Researcher: The target is plastocyanin from Tetradesmus obliquus: ANVKLGADSGALVFEPATVTIKAGDSVTWTNNAGFPHNIVFDEDAVPAGVNADALSHDDYLNAPGESYTAKFDTAGEYGYFCEPHQGAGMVGKVIVQ

The starting antibody Fv, numbered sequentially along each chain, is: VH: QVQLVQSGAEVKKPGASVKVSCKAFGYTFTKHLTHWVRQAPGQGLEWVGWILPAIGFTKYAQKFQGRVTMTRDTSISTAYMELSRLRSDDTAVYYCARQHPIHKKPDSQVWGQGTMVTVSS VL: DIQMTQSPSSVSASVGDRVTIACRASQDVLSSLNWYQQRPGKAPQLLIYAASSLVSGVPSRFSGSGSGTDFTLTINSLQPEDFATYYCQQLNYEPFTFGGGTKLEIK

The two are predicted to dock like this:
């Protein structure tokens, strides 16, 4: 699955905000607009036993087209956000079935 | 306790520069955007820009591009805003503010007390 | 830049009144809208974020609603401390523009 970091319009969102994948699949986030961005998973918003820090990309994506890919093996819901744009409500979810 | 403390009032002549400081207390300075907002006397609020202290990355409103520089010193948890080529319509109170967090409470936003910058001949 | 238009620019009201303040964005800003209160001589204070979420410690007489382009701040049963200027701000697009403000005065 693919997620844009910032919409083509420049809106400070993950696009799409919610993705659904199967266990073992990956999600790729690509820098599109309004950077810098990062991808931080909330340990209170991931399935039990999942290491939120290991899934997170705390380092900033600053260049156009720069990307981060993470694999999701455990079924459940994964909430994440962009730290610099959390005030804009830049939040997302991965649903792993 | 979360607090932002700004430098004192400044009086400047047209064409000069001013540098305002904003020292952060009680939170991890590098993990939150620091915004700068100004307010001319009797007028509304105007967003100037922000700095991401961890990497020094900045965004400015187009109106200030080329005249404003935002920097920081992470060793003393202090943000700076410098405005150059001052003119009388730059007279305003300049505020710094921490980006409002929306996860992992608390959910309060913190503003500095404001710094009056007066530009007069 | 997104233009934020507040109305009315001022309103006179009495303690106990209900007041509604409108904010319109020039384009869709989703729910990325804050409301601020500013008392004379003080820094602004955040009341509401994400259009409708109340900041901790803000009295429940304040409420926010709306999404997209049209937003409303409502103050039920005004108290003496509520006489101030109120600003909206969109945060969906940089620059994060403010509305022009609504001054709430005691009648």
């Amino acid at each position: 699955a693919n997620v844009k970091l910032g919409a083509d319009s420049g809106a400070l969102v993950f696009e799409p905000a919610t993705v659904t994948i199967k266990a073992g699949d990956s999600v790729t986030w690509t820098n599109n607009a309004g950077f810098p961005h990062n991808i931080v998973f909330d340990e209170d918003a991931v399935p039990a036993g999942v290491n939120a820090d290991a899934l997170s990309h705390d380092d900033y994506l600053n260049a156009p087209g720069e990307s981060y890919t993470a694999k999701f093996d455990t079924a459940g819901e994964y909430g994440y956000f962009c730290e610099p744009h959390q005030g804009a409500g830049m939040v997302g979810k991965v649903i792993v079935q | 306790q979360v607090q932002l403390v700004q430098s004192g009032a400044e009086v400047k002549k047209p064409g000069a520069s001013v540098k305002v400081s904003c020292k952060a207390f009680g939170y991890t300075f590098t993990k939150h955007l620091t915004h700068w907002v100004r307010q001319a006397p009797g007028q509304g609020l105007e967003w100037v820009g922000w700095i991401l202290p961890a990497i020094g990355f900045t965004k400015y409103a187009q109106k200030f591009q080329g005249r404003v520089t935002m920097t920081r010193d992470t060793s003393i948890s202090t943000a700076y805003m410098e405005l150059s080529r001052l003119r009388s319509d730059d007279t305003a109170v300049y505020y710094c503010a921490r980006q409002h967090p929306i996860h992992k409470k608390p959910d309060s936003q913190v503003w500095g007390q404001g710094t009056m910058v007066t530009v007069s001949s | 830049d997104i233009q934020m238009t507040q109305s009315p620019s001022s309103v006179s009201a009495s303690v106990g009144d209900r007041v509604t303040i409108a904010c319109r964005a020039s384009q869709d800003v989703l729910s990325s809208l804050n409301w601020y209160q500013q008392r004379p001589g003080k820094a602004p204070q955040l009341l509401i974020y994400a259009a409708s979420s109340l900041v901790s410690g803000v009295p429940s007489r304040f409420s926010g609603s709306g999404s997209g382009t049209d937003f409303t701040l409502t103050i039920n049963s005004l108290q003496p401390e509520d006489f101030a200027t109120y600003y909206c701000q969109q945060l969906n697009y940089e620059p994060f523009t403010f509305g022009g403000g609504t001054k709430l005065e005691i009648k």

Modeller: All structures and effects on binding here are computed predictions, not measurements.

Researcher: True or false: heavy-chain phenylalanine 57 to tyrosine would outperform the starting design.

Modeller: False, they are predicted to tie. Either ring in CDR-H2 rests against target Pro36, so the added hydroxyl seems to offer little. The start remains the running best.

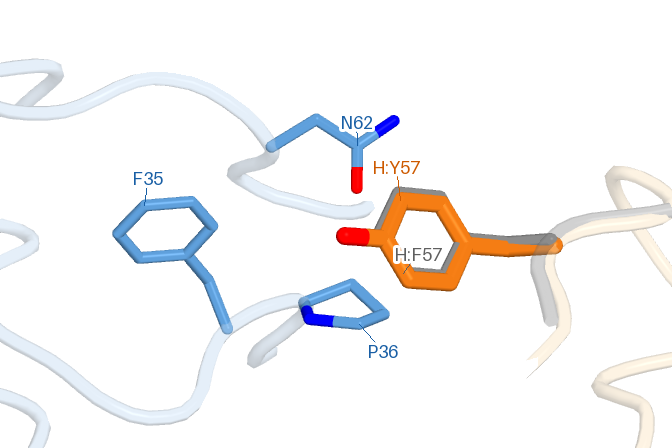
Heavy-chain phenylalanine 57 (gray) to tyrosine (orange), with target Phe35, Pro36 and Asn62 in blue. Only one of the repeated predictions is pictured each time, with dashes for its possible hydrogen bonds; a bond that most other predictions lack is treated as absent in the text.

Researcher: Does combining heavy-chain leucine 52 to valine, glutamine 99 to alanine and isoleucine 102 to leucine do anything to binding?

Modeller: Yes, it greatly weakens predicted binding. The original residues touch target Tyr60, Gly87 and Gln86, respectively. Shortening two may loosen the fit, but this candidate cannot be placed reliably, and no single mutation can be blamed.

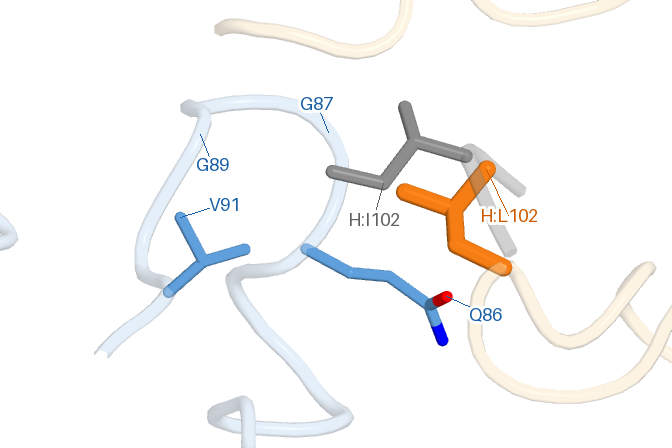
Heavy-chain isoleucine 102 to leucine, with target Gln86 and Gly87.

Researcher: Should light-chain leucine 91 to asparagine be considered a gain-of-binding mutation?

Modeller: No, it is predicted to be neutral. Leucine in CDR-L3 lies against target Gly87 and Ala88. Asparagine still touches Ala88 and hydrogen-bonds to the Gly87 backbone, apparently an even trade of packing for polar contact. Leucine stays.

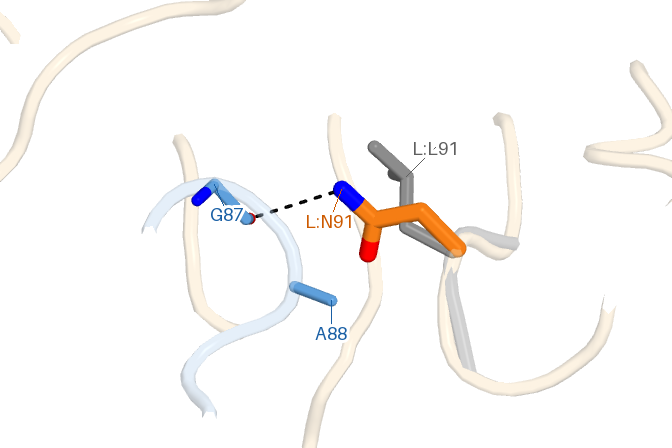
Light-chain leucine 91 to asparagine, with target Gly87 and Ala88.

Researcher: Would heavy-chain leucine 52 to tyrosine and glutamine 99 to asparagine, with light-chain phenylalanine 96 to isoleucine, be worth keeping?

Modeller: No, predicted binding declines sharply. Side chains that meet target Tyr60, Gly87 and Leu12 all change shape at once. The resulting complex is too uncertain to show which matters.

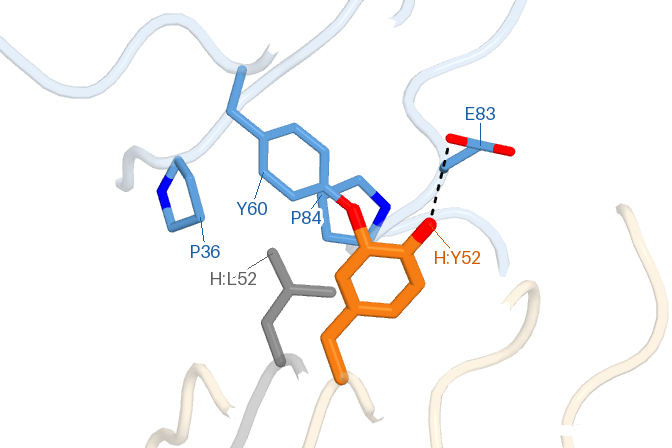
Heavy-chain leucine 52 to tyrosine, with target Pro36 and Tyr60.

Researcher: True or false: heavy-chain lysine 59 to tyrosine and lysine 104 to histidine, with light-chain serine 32 to methionine, would outperform the running best.

Modeller: False, it is expected to fall far short. Originally, heavy-chain Lys59 and light-chain Ser32 hydrogen-bond to the target backbone at Phe35 and Ala88, while heavy-chain Lys104 only grazes target Asp42. Losing those bonds might hurt, but no dependable pose emerges to support that.

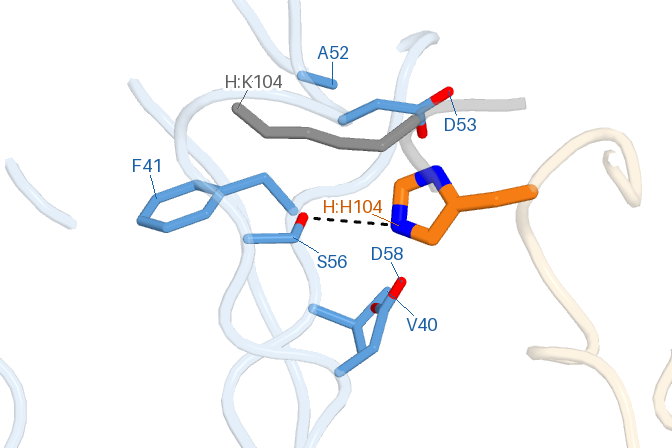
Heavy-chain lysine 104 to histidine, with the old binder overlaid on the new pose and target Phe41, Asp53 and Asp58 shown.

Researcher: Do heavy-chain phenylalanine 57 to methionine and isoleucine 102 to glutamine, with light-chain serine 32 to isoleucine, affect binding at all?

Modeller: Not really, the prediction is neutral. Methionine still covers target Pro36. Glutamine keeps a backbone bond to target Gln86 and adds a hydrogen bond to Gly87, while light-chain Ile32 touches target Ala88 without serine's bond. Gains and losses may cancel, and none of these mutations is kept.

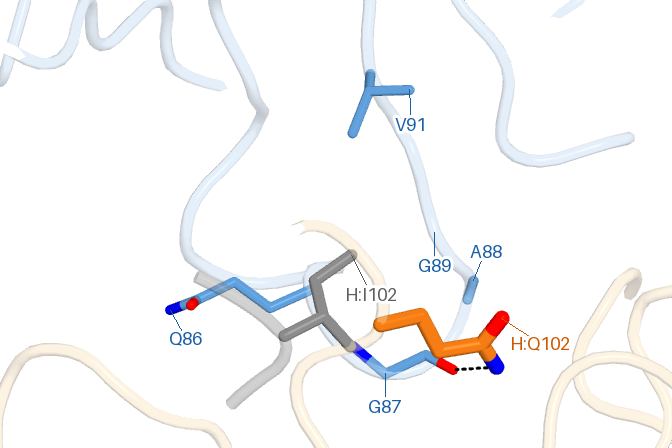
Heavy-chain isoleucine 102 to glutamine, with target Gln86, Gly87 and Gly89.

Researcher: Is heavy-chain tryptophan 50 to isoleucine, leucine 52 to isoleucine and histidine 100 to glutamine a gain-of-binding combination?

Modeller: No, modelled binding is about level. Heavy-chain Ile50 meets target Phe35, whereas tryptophan brushes Pro36 and His85. Heavy-chain Ile52 reaches target Pro36 as well as Tyr60, and heavy-chain Gln100 turns a faint contact with target Gly87 into a backbone hydrogen bond. The extra contacts bring no clear advantage, so the running best stands.

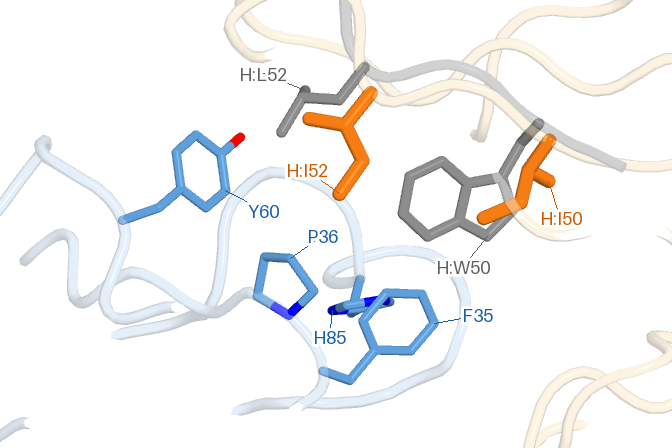
Heavy-chain leucine 52 to isoleucine and tryptophan 50 to isoleucine, with target Phe35, Pro36 and Tyr60.

Researcher: Would light-chain serine 32 to tyrosine be worth keeping?

Modeller: Not especially; predicted binding barely changes. In CDR-L1, the ring spans target Ala88 and Gly89, and the hydrogen bond moves from the backbone of the first to that of the second. This position appears to tolerate bulk without rewarding it.

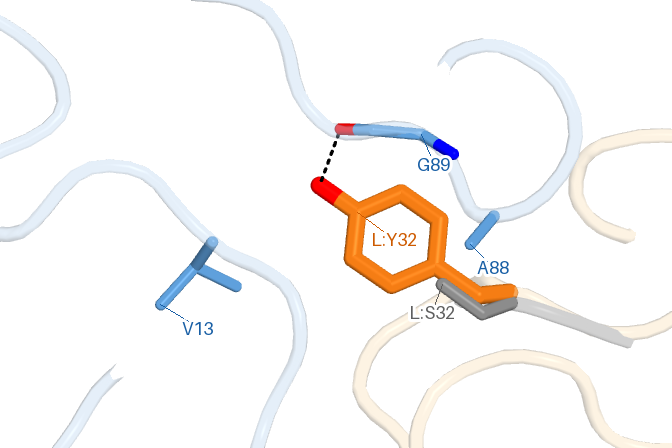
Light-chain serine 32 to tyrosine, with target Ala88 and Gly89.

Researcher: True or false: heavy-chain lysine 104 to tyrosine would outperform the running best.

Modeller: True, it is predicted to bind better and becomes the running best. Lysine in CDR-H3 hardly reaches target Asp42, whereas tyrosine lies against target Phe81, Glu83 and Gln86 and hydrogen-bonds to Glu83. A broad ring with a polar tip plausibly suits this mixed aromatic and polar patch.

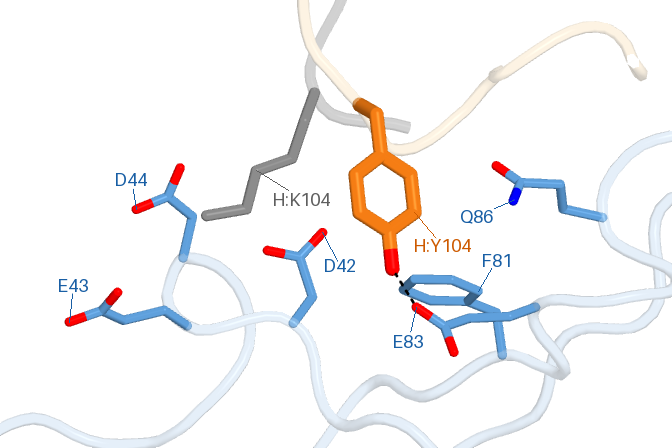
Heavy-chain lysine 104 to tyrosine, with target Asp42, Phe81, Glu83 and Gln86.

Researcher: Does adding heavy-chain phenylalanine 57 to tyrosine and isoleucine 102 to glutamate, with light-chain asparagine 92 to leucine, change binding?

Modeller: Yes, it strengthens predicted binding, and all three carry forward. Heavy-chain Tyr57 touches target Phe35 as well as Pro36. Heavy-chain Glu102 leans on target Gln86 instead of Gly87 and loses the backbone bond. Light-chain Leu92, like asparagine, touches target Ala11 and pairs backbones with Leu12. Meanwhile, heavy-chain Tyr104 leaves target Phe81 and Gln86. These contacts do not reveal which mutation helps.

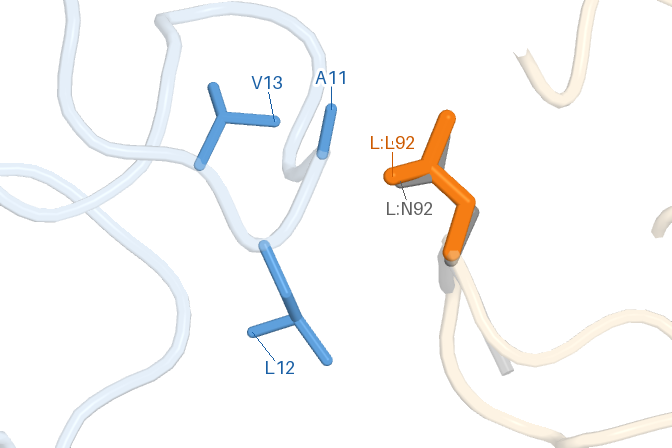
Light-chain asparagine 92 to leucine, with target Ala11, Leu12 and Val13.

Researcher: Should heavy-chain histidine 103 to tyrosine count as a gain-of-binding mutation?

Modeller: No, it is predicted to lose binding. Histidine hydrogen-bonds to target Asp42 and rests against Phe81, both in strands. Tyrosine trades these for packing and a backbone bond with target Gln86. The smaller, polar ring probably fits the strands better, and it stays.

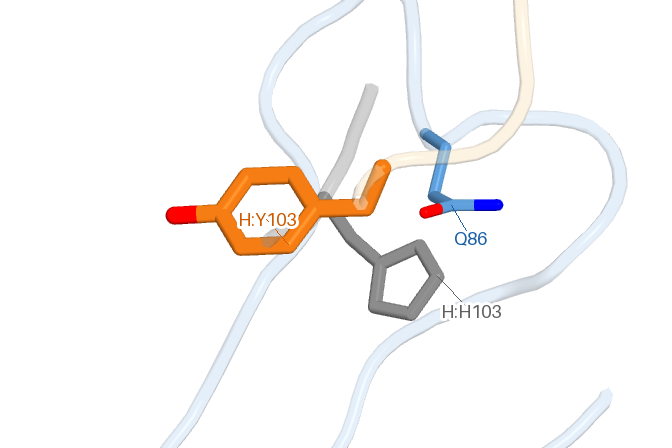
Heavy-chain histidine 103 to tyrosine, with the old binder overlaid on the new pose and target Gln86 shown.

Researcher: Would the heavy-chain reversions tyrosine 57 to phenylalanine, glutamate 102 to isoleucine and tyrosine 104 to lysine be worth keeping?

Modeller: Yes, predicted binding improves, giving a new running best. Heavy-chain Phe57 keeps target Pro36 but drops Phe35, and heavy-chain Ile102 regains its backbone bond to target Gln86. At heavy-chain 104, neither residue holds a steady contact, so tyrosine's earlier benefit may depend on its neighbours. Removing negative charge near target Asp42 and Glu83 could also help, though the reversions cannot be credited separately.

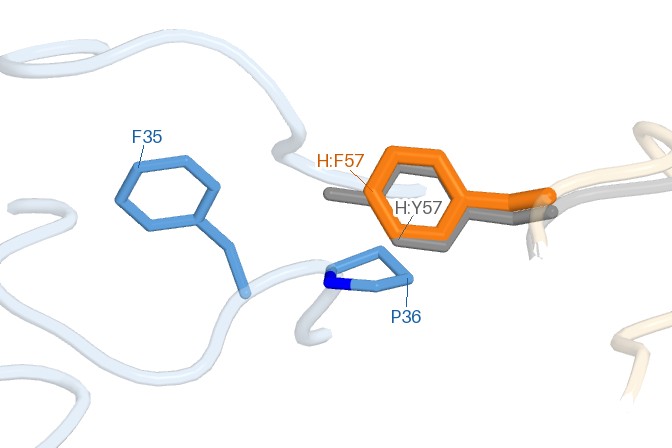
Heavy-chain tyrosine 57 to phenylalanine, with target Phe35 and Pro36.

Researcher: True or false: heavy-chain leucine 52 to alanine would outperform the running best.

Modeller: False, predicted binding is far weaker. Leucine bridges target Pro36 and Tyr60, while alanine reaches only Tyr60, and heavy-chain Ile55 also loses target Pro36. A methyl group seems too small for this hydrophobic cluster, and a new salt bridge from heavy-chain Lys104 to target Glu83 does not compensate.

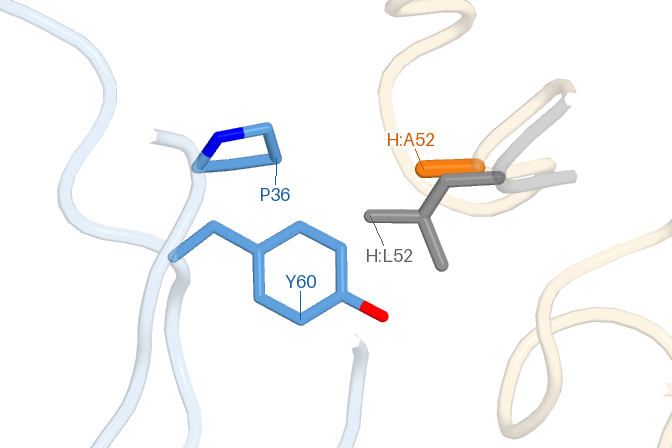
Heavy-chain leucine 52 to alanine, with target Pro36 and Tyr60.

Researcher: Does heavy-chain lysine 59 to tryptophan, with light-chain tyrosine 93 to tryptophan and phenylalanine 96 to tryptophan, do anything to binding?

Modeller: Yes, it weakens modelled binding greatly. Yet heavy-chain Trp59 keeps the bond to the target's Phe35 backbone, light-chain Trp93 still covers target Ser9 to Ala11, and light-chain Trp96 still meets target Leu12. Crowding is possible, but the contacts do not explain the loss.

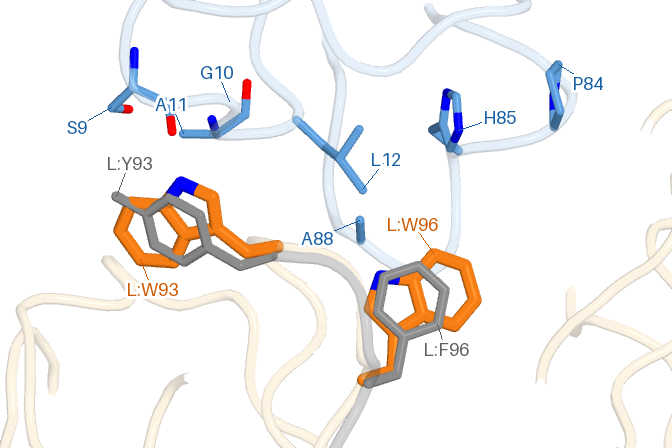
Light-chain tyrosine 93 to tryptophan and phenylalanine 96 to tryptophan, with target Ser9, Gly10, Ala11 and Leu12.

Researcher: Which design is best overall?

Modeller: The candidate left by the three reversions: VH: QVQLVQSGAEVKKPGASVKVSCKAFGYTFTKHLTHWVRQAPGQGLEWVGWILPAIGFTKYAQKFQGRVTMTRDTSISTAYMELSRLRSDDTAVYYCARQHPIHKKPDSQVWGQGTMVTVSS VL: DIQMTQSPSSVSASVGDRVTIACRASQDVLSSLNWYQQRPGKAPQLLIYAASSLVSGVPSRFSGSGSGTDFTLTINSLQPEDFATYYCQQLLYEPFTFGGGTKLEIK

It differs from the start only by light-chain asparagine 92 to leucine, yet is predicted to bind far better, which isolates that mutation's benefit. A nonpolar side chain plausibly suits target Ala11 and Leu12, although the similar contacts leave the reason uncertain.

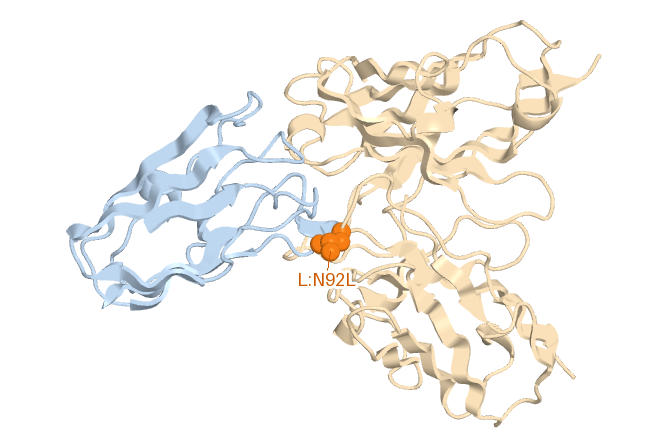
The final complex, with the target pale blue, the binder pale orange and light-chain asparagine 92 to leucine as orange spheres.

Researcher: What does this target want from a binder?

Modeller: The predictions favor nonpolar packing on its loops, supported by hydrogen bonds to their backbone. Light-chain Leu92, with aromatic Tyr93 and Phe96, covers target Ser9 to Leu12. Heavy-chain Trp50, Leu52, Ile55 and Phe57 surround target Pro36, with a leucine-sized side chain at 52 also reaching target Tyr60. Heavy-chain Lys59 and Ile102 supply hydrogen bonds to target Phe35 and Gln86, and compact, polar heavy-chain His103 links target Asp42 and Phe81.

Heavy-chain 57 and light-chain 32 and 91 tolerate some variation. The predictions disfavor alanine at heavy-chain 52, tyrosine at heavy-chain 103 and installing several tryptophans together, and added contacts alone do not ensure better predicted binding.